# Swaps in a minibinder against the putative HNH nuclease YajD

The target is the putative HNH nuclease YajD from Macrococcus.

Target sequence: MSFFIGVIRVALYNQCAKTMCRELVEKPHKYCEKHRKDTTEREYNKNRYKYSKEYLAFYNSAIWRKKRNKIKRRDNYQCQRCKCNGIITVGTVVDHIIPTKVNWDKRLDDDNLQLLCQSCHNVKTREDEKKYKI

Starting binder sequence: MSLDESLAVLEELVQAYADLLEKNAGADPDDPDIRRLRAAHQVGKNFVIGVKEFLAEDGINSEEEKQEEAALARRFIRLLRDVIDEFRRRHQ

Modelled complex:
Amino acid sequence: MSFFIGVIRVALYNQCAKTMCRELVEKPHKYCEKHRKDTTEREYNKNRYKYSKEYLAFYNSAIWRKKRNKIKRRDNYQCQRCKCNGIITVGTVVDHIIPTKVNWDKRLDDDNLQLLCQSCHNVKTREDEKKYKI
Amino acid sequence: MSLDESLAVLEELVQAYADLLEKNAGADPDDPDIRRLRAAHQVGKNFVIGVKEFLAEDGINSEEEKQEEAALARRFIRLLRDVIDEFRRRHQ
């Protein structure tokens, strides 16, 4: 039996995003059929939704969960950046050294994964945004 | 040493950390040696949970995977022993 009965079906509709339009549309559409004529915007939204769905599917996957747990053990449940400074700090986030948005093919490579504490992860995220213009 | 044997050693070692922290409960909580011991205790407890979770996935994990995890556990045991032994040496 599906544990998403009712609530998921109700949540599958958007209101058309055109100002003053009240049409309901099935997700992932943002515009009703009448206002969906902008082919460029339609293709943009389709591609963005597709990539978001693949991203979420990966992070919810059993293969990711197993890899993440292995990396936590490999890294002794310690933040690897703190370890480089001689400090023992509990690690909480398995970080992609090269972000998945930059190189999807490396998402399961052990050499592209490291355990960080939240503070070091936040710092690393800001570094990545600057380095990769993301 | 098998992964099950390593788990038993880890649990004993984590208990030794707990006992030592209790013995030093009156110490300055900001003492760097106390902070290091407390942090190592916490990562030790997390590692134990992680090994137990790995073992609970029996039938999914190959013998090669079990041997890799055993090697990781042995390296972690050395880390925990080094930290607690250094604390004991410095603090009698």
């Amino acid at each position: 039996m599906s544990f998403f009965i009712g609530v998921i079906r109700v949540a599958l509709y958007n209101q058309c995003a055109k100002t003053m339009c009240r049409e309901l549309v099935e997700k992932p559409h943002k515009y009703c059929e009448k206002h969906r004529k902008d082919t460029t915007e339609r293709e943009y939204n389709k591609n963005r939704y597709k990539y978001s769905k693949e991203y979420l599917a990966f992070y919810n996957s059993a293969i990711w969960r197993k890899k993440r747990n292995k990396i936590k053990r490999r890294d002794n449940y310690q933040c690897q950046r703190c370890k480089c400074n001689g400090i023992i700090t509990v690690g909480t986030v398995v970080d992609h050294i090269i972000p998945t948005k930059v190189n999807w093919d490396k998402r399961l490579d052990d050499d592209n994964l490291q355990l960080l504490c939240q503070s070091c992860h936040n710092v690393k995220t800001r570094e990545d945004e600057k380095k990769y213009k993301i | 040493m098998s992964l099950d044997e390593s788990l038993a050693v880890l649990e004993e070692l984590v208990q030794a950390y707990a006992d030592l922290l209790e013995k030093n409960a009156g110490a300055d909580p900001d003492d760097p040696d106390i902070r290091r011991l407390r942090a190592a205790h916490q990562v030790g407890k997390n590692f134990v949970i992680g090994v137990k979770e790995f073992l609970a996935e029996d039938g999914i994990n190959s013998e090669e995977e079990k041997q890799e995890e055993a090697a990781l556990a042995r390296r972690f045991i050395r880390l925990l022993r080094d930290v607690i032994d250094e604390f004991r040496r410095r603090h009698q």

Every structure here is computed, and so is every verdict on whether a swap strengthens, weakens or maintains binding.

## Ala40→Leu/Phe47→Leu

These two swaps in the binder's helix 2 are predicted to be severely damaging. Leu40 packs against target Ile88, which alanine only grazes, but binder Val43 loses that contact. Phe47 spans target Arg73, Asn76 and Tyr77, whereas Leu47 reaches only Tyr77. Losing the broad ring is a plausible cause, though either swap could contribute. The starting design remains the incumbent.

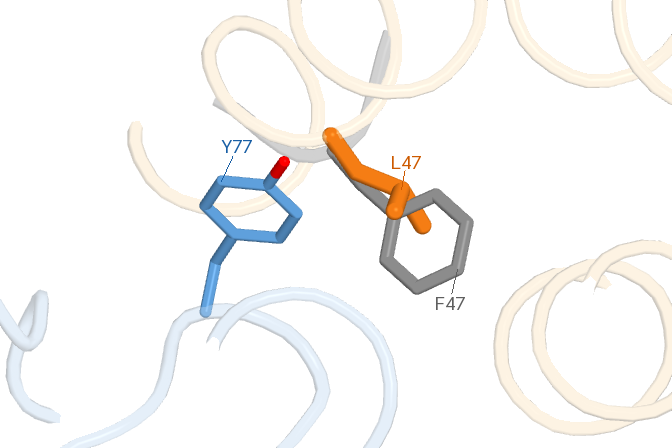
Phe47→Leu beside target Tyr77, with the old binder laid onto the new pose, the old side chain gray, the new one orange and target residues blue. Dashes in these pictures mark polar contacts in a single prediction; the text follows the consensus of the predictions, so the two can differ.

## Val43→Ile/Glu69→Ile

This variant is predicted to destabilize the complex greatly, and it yields no reliable binding geometry. In the incumbent, Val43 on helix 2 sits against target Tyr77, Ile88 and Val90, while Glu69 on helix 3 lies along target Arg73 and forms a salt bridge with it. Isoleucine cannot supply that charge, which makes position 69 the likelier culprit.

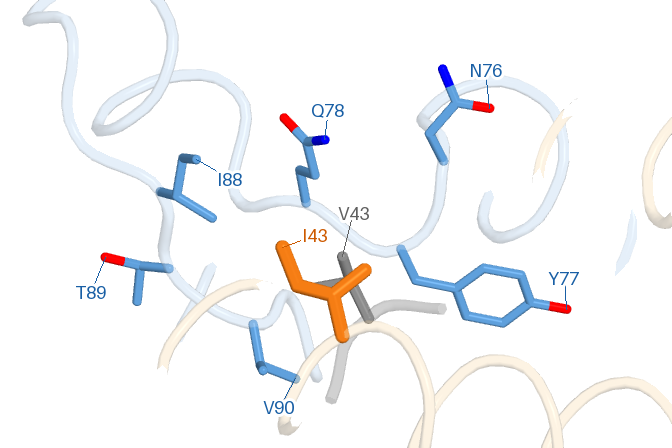
Val43→Ile among target Tyr77, Gln78, Ile88 and Val90.

## Phe47→Tyr/Glu57→Asp

The pair is predicted to be advantageous and becomes the incumbent. Tyr47 covers target Arg73, Asn76 and Tyr77 as phenylalanine does, adding a hydroxyl that may suit these polar neighbors. Position 57, further along helix 2, makes no consistent target contact here with either acid, and binder Leu72 slips off target Arg73. The contacts do not explain the gain.

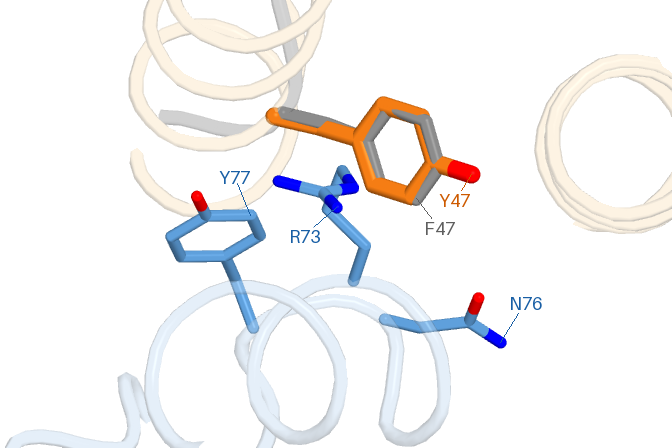
Phe47→Tyr with target Arg73, Asn76 and Tyr77.

## Val43→Phe/Phe54→Trp

Enlarging both helix 2 residues is predicted to be highly damaging, and the binder can no longer be placed with confidence. The incumbent's Val43 fits against target Tyr77, Gln78 and Val90, and its Phe54 rests on target Arg73. Crowding at one or both sites is a reasonable guess.

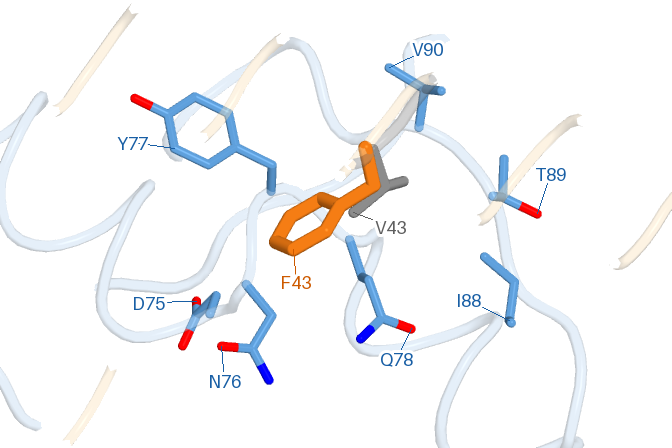
Val43→Phe laid onto the earlier design's pose, near target Tyr77, Gln78, Ile88 and Val90.

## Val43→Asn/Val51→Glu

Here the swaps are predicted to destabilize the complex. Asn43 keeps target Tyr77 and Val90 but loses Gln78, and its amide is probably a poor match for that largely nonpolar spot. Position 51, also on helix 2, only brushes target Arg73 before and after, so the new acid finds no salt bridge. Binder Glu68 gains one with target Lys70, but binder Arg36 loses its hydrogen bond to the target's Gly86 backbone.

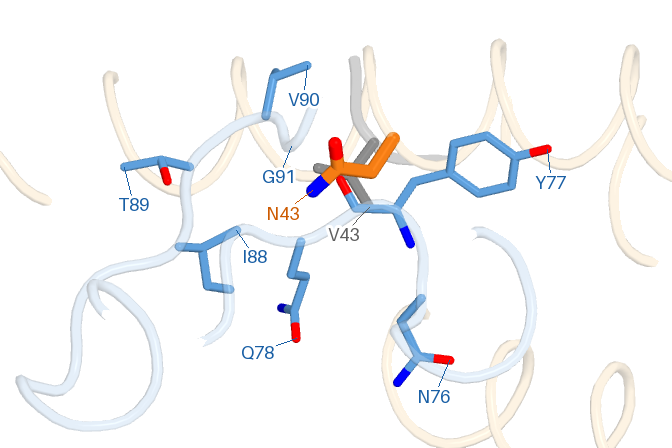
Val43→Asn with target Tyr77, Gln78 and Val90.

## Tyr47→Ala/Glu65→Leu

This combination is predicted to be damaging. Ala47 touches target Tyr77 but is too short for Arg73 and Asn76. On helix 3, Leu65 gives up the salt bridge from binder Glu65 to target Lys66 and offers no stable contact instead. Both swaps remove something, so the cost cannot be divided between them.

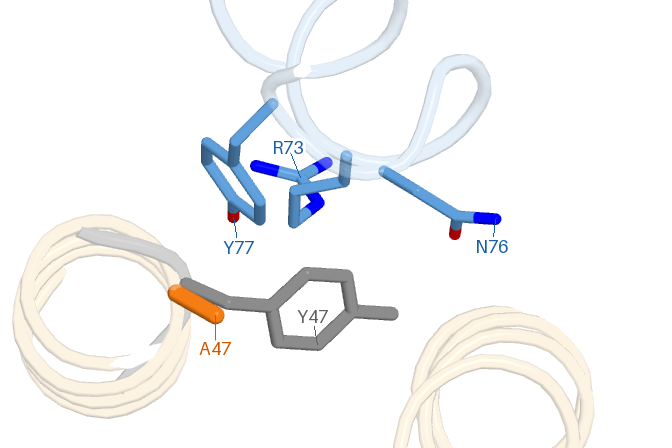
Tyr47→Ala with target Arg73, Asn76 and Tyr77.

## Arg36→Ile/Asn46→Pro

These helix 2 swaps are predicted to be tolerated, with too little difference to displace the incumbent. Ile36 forfeits the arginine's hydrogen bond to the target's Gly86 backbone and its packing against Ile88. Pro46 still meets target Tyr77, although proline usually strains a helix. New interactions may compensate: the binder's Gly50 backbone hydrogen-bonds to target Arg73, binder Glu68 pairs with target Lys70, and binder Arg75 bonds to the target's Arg74 backbone.

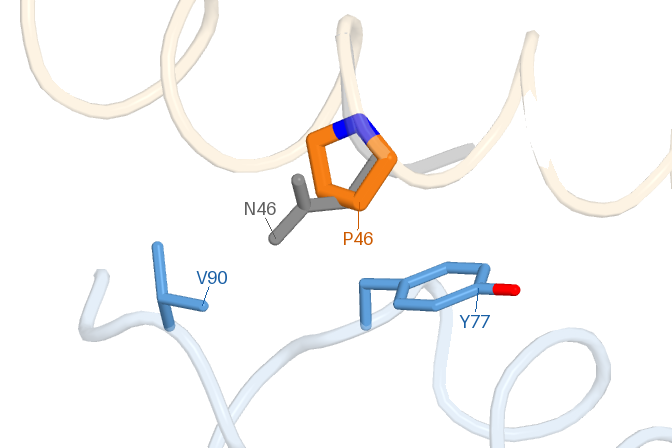
Asn46→Pro with target Tyr77 and Val90.

## Tyr47→Leu/Val83→Met

The variant is predicted to destabilize the complex severely, leaving no dependable pose. Leucine replaces the ring that covers target Arg73, Asn76 and Tyr77, while methionine lengthens a helix 3 residue that only skims target Ile88. Leu47 has now fared badly with two different partners, which points suspicion at the missing ring.

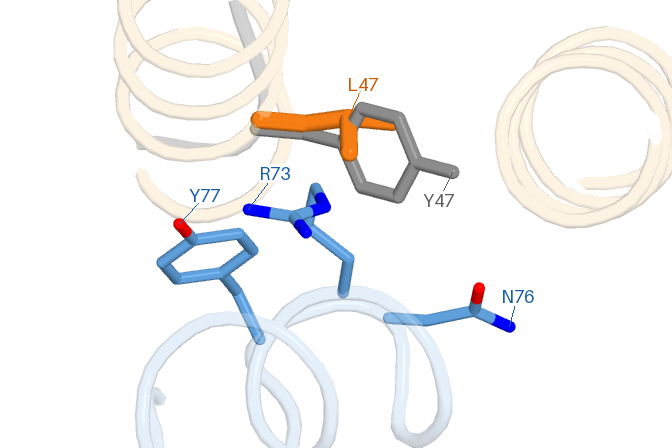
Tyr47→Leu laid onto the earlier design's pose, with target Arg73, Asn76 and Tyr77.

## Phe54→Glu/Asn61→Tyr

Together these are predicted to be strongly damaging, despite attractive new contacts. Glu54 trades the ring's packing on target Arg73 for a salt bridge, and also hydrogen-bonds to target Asn69. In the binder's loop, Asn61 only grazes target Lys66, whereas Tyr61 hydrogen-bonds to target Arg73. Exposed polar bonds must compete with water, so they may be poor compensation for an aromatic face against the arginine.

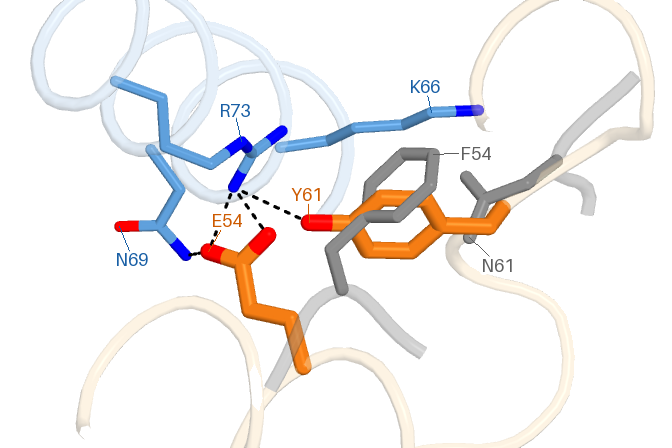
Phe54→Glu and Asn61→Tyr with target Lys66, Asn69 and Arg73.

## Glu69→Lys/Leu72→Phe

This helix 3 pair is predicted to be very damaging, and no trustworthy pose emerges. Lys69 puts a positive charge where glutamate pairs with target Arg73, so repulsion is likely. Phe72 also adds bulk where leucine lies against target Arg74. Either could upset the fit.

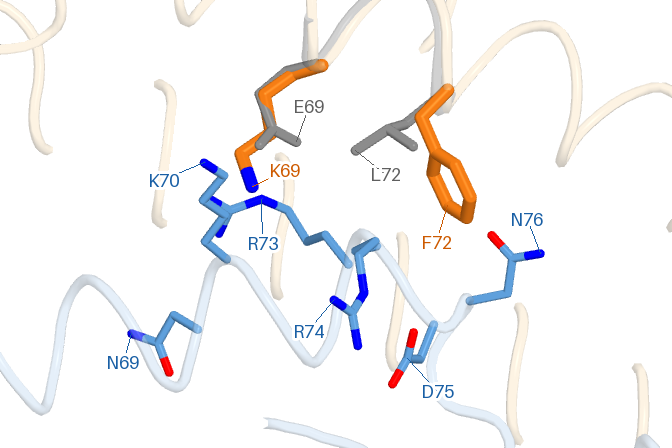
Glu69→Lys and Leu72→Phe laid onto the earlier design's pose, near target Lys70, Arg73 and Arg74.

## Tyr47→Ser/Phe76→Glu

The two swaps are predicted to destabilize the complex. Ser47, like alanine, retains only target Tyr77. On helix 3, Glu76 preserves the phenylalanine's contact with target Asn76 and adds a hydrogen bond, while binder Arg75 bonds to target Asn76 and the Arg74 backbone. These gains apparently cannot make up for removing the two rings.

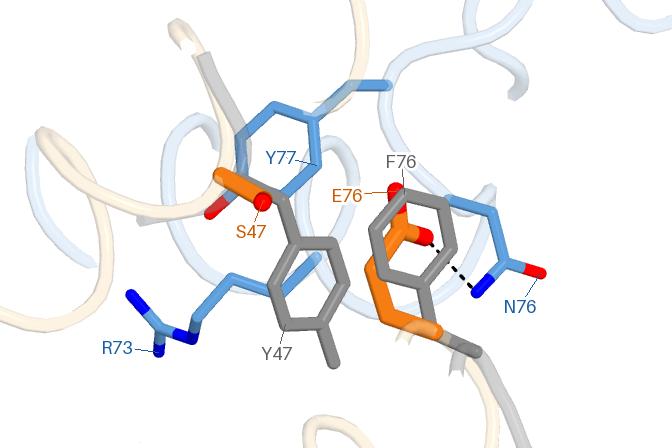
Tyr47→Ser and Phe76→Glu with target Arg73, Asn76 and Tyr77.

## Val43→Ile/Phe54→Tyr

This variant is predicted to stabilize the complex and takes over as the incumbent. Ile43 keeps target Tyr77, Gln78 and Val90, perhaps filling the space better with its extra carbon, and Tyr54 keeps a ring on target Arg73. On helix 3, binder Arg75 gains a hydrogen bond to the target's Arg74 backbone, and Leu79 settles against target Asn76. Neither swap can take sole credit, but Ile43 is evidently acceptable here, which strengthens the case against Glu69→Ile in their earlier pairing.

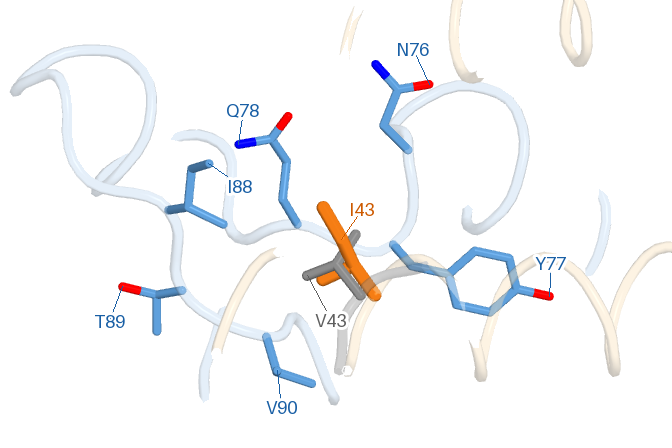
Val43→Ile with target Tyr77, Gln78, Ile88 and Val90.

## Tyr47→Phe/His91→Asn

Both together are predicted to be tolerated, and with no clear gain the incumbent stays. Phe47 covers the same target residues as tyrosine: Arg73, Asn76 and Tyr77. Position 91, in the binder's tail, has no lasting target contact in either form. The ring at 47 therefore seems to matter more than its hydroxyl.

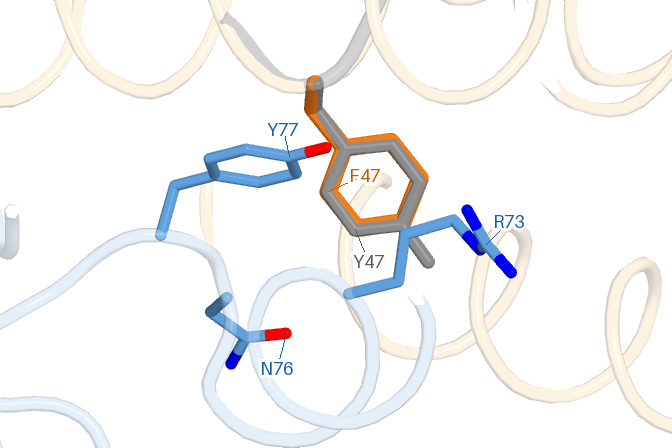
Tyr47→Phe with target Arg73, Asn76 and Tyr77.

## Tyr54→Gln/Asn61→Ser

These swaps are predicted to be damaging. Gln54 still lies against target Arg73, but with a narrower and more flexible side chain, and Ser61 loses the loop's glancing contact with target Lys66. Binder Tyr47 and Leu79 both come away from target Asn76, suggesting that the interface loosens beyond the swapped sites.

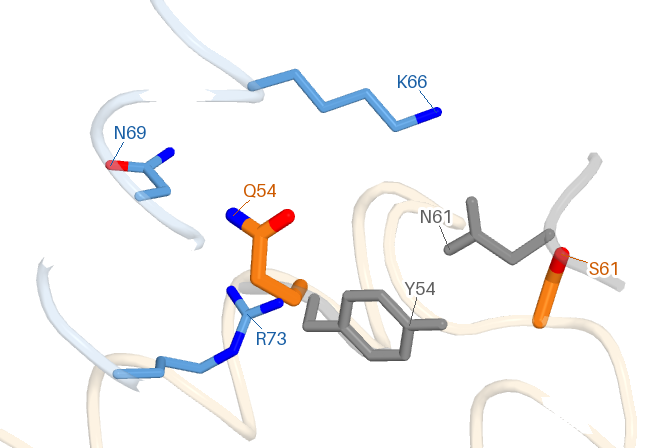
Tyr54→Gln and Asn61→Ser with target Lys66, Asn69 and Arg73.

## Tyr54→Gln/Asn61→Gln

This version is predicted to destabilize the complex markedly. Gln54 again touches target Arg73, and Gln61 makes no regular contact. Binder Tyr47 now loses both target Arg73 and Asn76, and binder Arg36 loses its bond to the target's Gly86 backbone. Only position 61 differs from the previous variant, so this loop residue appears to matter, perhaps by shaping the turn between the helices.

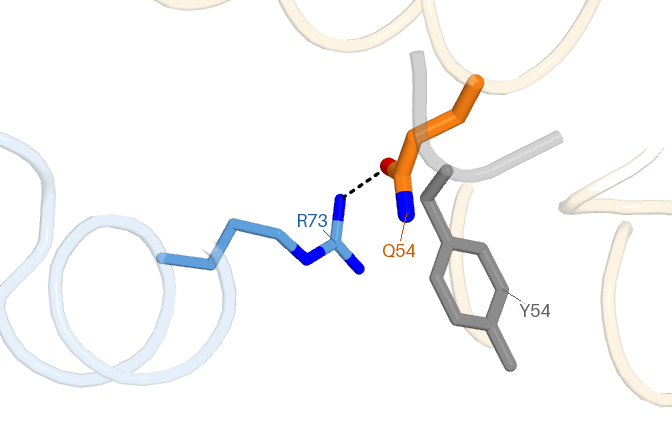
Tyr54→Gln beside target Arg73.

## Leu72→Phe/Arg75→Lys

A large loss of stability is predicted for this helix 3 pair. Leu72 rests on target Arg74, whereas Phe72 meets target Arg73 and Tyr77, possibly intruding on the patch that binder Tyr47 covers. Lys75 keeps the positive charge but loses the arginine's hydrogen bond to the target's Arg74 backbone. Both swaps thus give up a hold on the same residue.

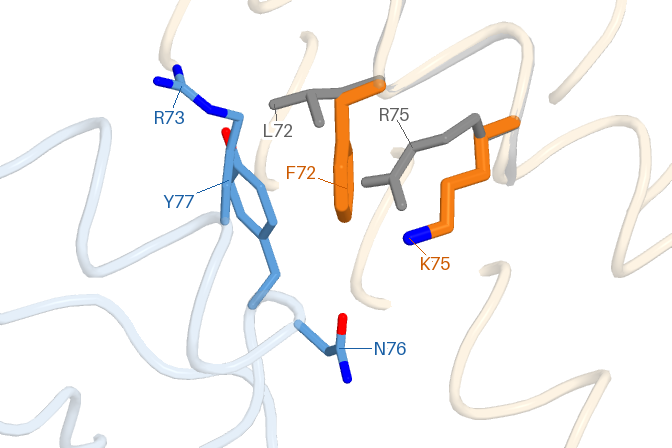
Leu72→Phe and Arg75→Lys with target Arg73, Asn76 and Tyr77, the old binder laid onto the new pose.

## Arg36→Leu/Phe76→Ile

The combination is predicted to be heavily damaging. Leu36 still packs against target Ile88 but cannot hydrogen-bond to the Gly86 backbone, and Ile76 still touches target Asn76. Nearby, binder Ala39 leaves target Ile88 and binder Leu79 leaves target Asn76. Since losing Arg36 was tolerated in another setting, the ring at 76 may be the greater loss, though no variant isolates it.

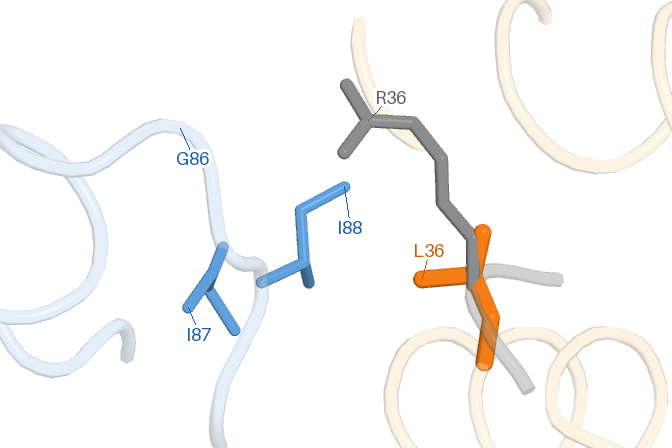
Arg36→Leu with target Gly86, Ile87 and Ile88.

## Tyr47→Pro/Ile60→Asp

These swaps are predicted to destabilize the complex substantially. Pro47 keeps only target Tyr77, as the other nonaromatic replacements do wherever a pose is available, and it may also distort helix 2. At the end of that helix, Ile60 just brushes target Lys66, and Asp60 loses the contact without forming a salt bridge.

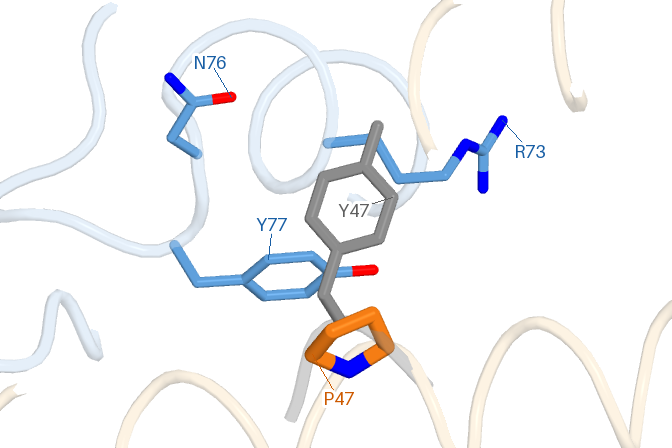
Tyr47→Pro with target Arg73, Asn76 and Tyr77.

## Ala40→Glu/Tyr54→Leu

This pair is predicted to be severely damaging, with no convincing placement of the binder. Glu40 brings a charge to a position that skirts the hydrophobic target Ile88, while Leu54 removes the ring from target Arg73. Both are plausible liabilities, and the incumbent stands.

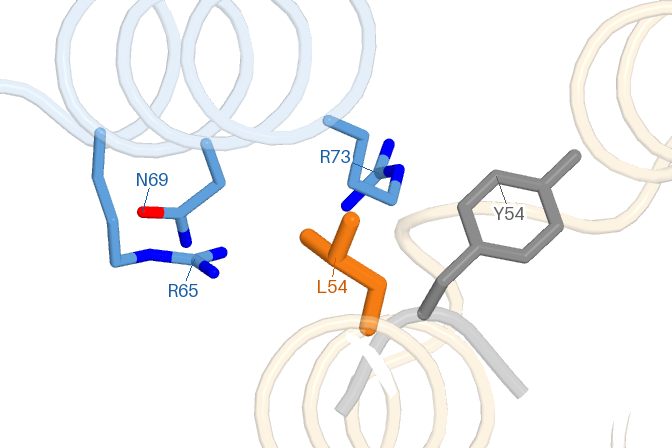
Tyr54→Leu laid onto the earlier design's pose, with target Arg65, Asn69 and Arg73.

## The final design

The best design carries Val43→Ile/Phe47→Tyr/Phe54→Tyr/Glu57→Asp and is predicted to bind far better than the starting one.

Final binder sequence: MSLDESLAVLEELVQAYADLLEKNAGADPDDPDIRRLRAAHQIGKNYVIGVKEYLADDGINSEEEKQEEAALARRFIRLLRDVIDEFRRRHQ

Its interface is modelled with confidence. It includes a salt bridge from binder Asp57 to target Arg65, which was not a consistent feature when that swap first appeared.

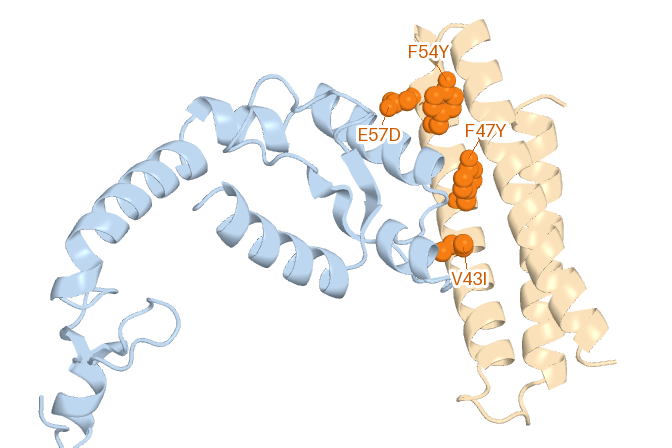
The whole final complex, with the target pale blue, the binder pale orange and the side chains that differ from the start as orange spheres.

## What this target wants from a binder

The predictions favor a binder that surrounds target Arg73 with two aromatic rings and an acid, bearing in mind that every swap came with a partner. Binder position 47 suits tyrosine or phenylalanine, broad enough to span target Arg73, Asn76 and Tyr77. Position 54 suits the same two rings, and position 69 is best left as glutamate for its salt bridge.

Against target Tyr77, Gln78 and Val90, the predictions favor a medium, branched hydrophobe at binder position 43, either isoleucine or valine. On helix 3, they favor keeping Leu72 and Arg75 against target Arg74, with Phe76 and Leu79 against target Asn76. Binder Arg36 and Asn46 appear more negotiable, having been replaced together at little predicted cost.

The choices to avoid are nonaromatic residues at binder positions 47 and 54, tryptophan at 54, phenylalanine at 43 or 72, asparagine at 43, and loss of the acid at 69. Enlarging Ala40 or replacing Asn61 also appears only in poorer variants. Overall, the predictions favor conservative swaps that preserve packing over new polar bonds bought at the price of a ring.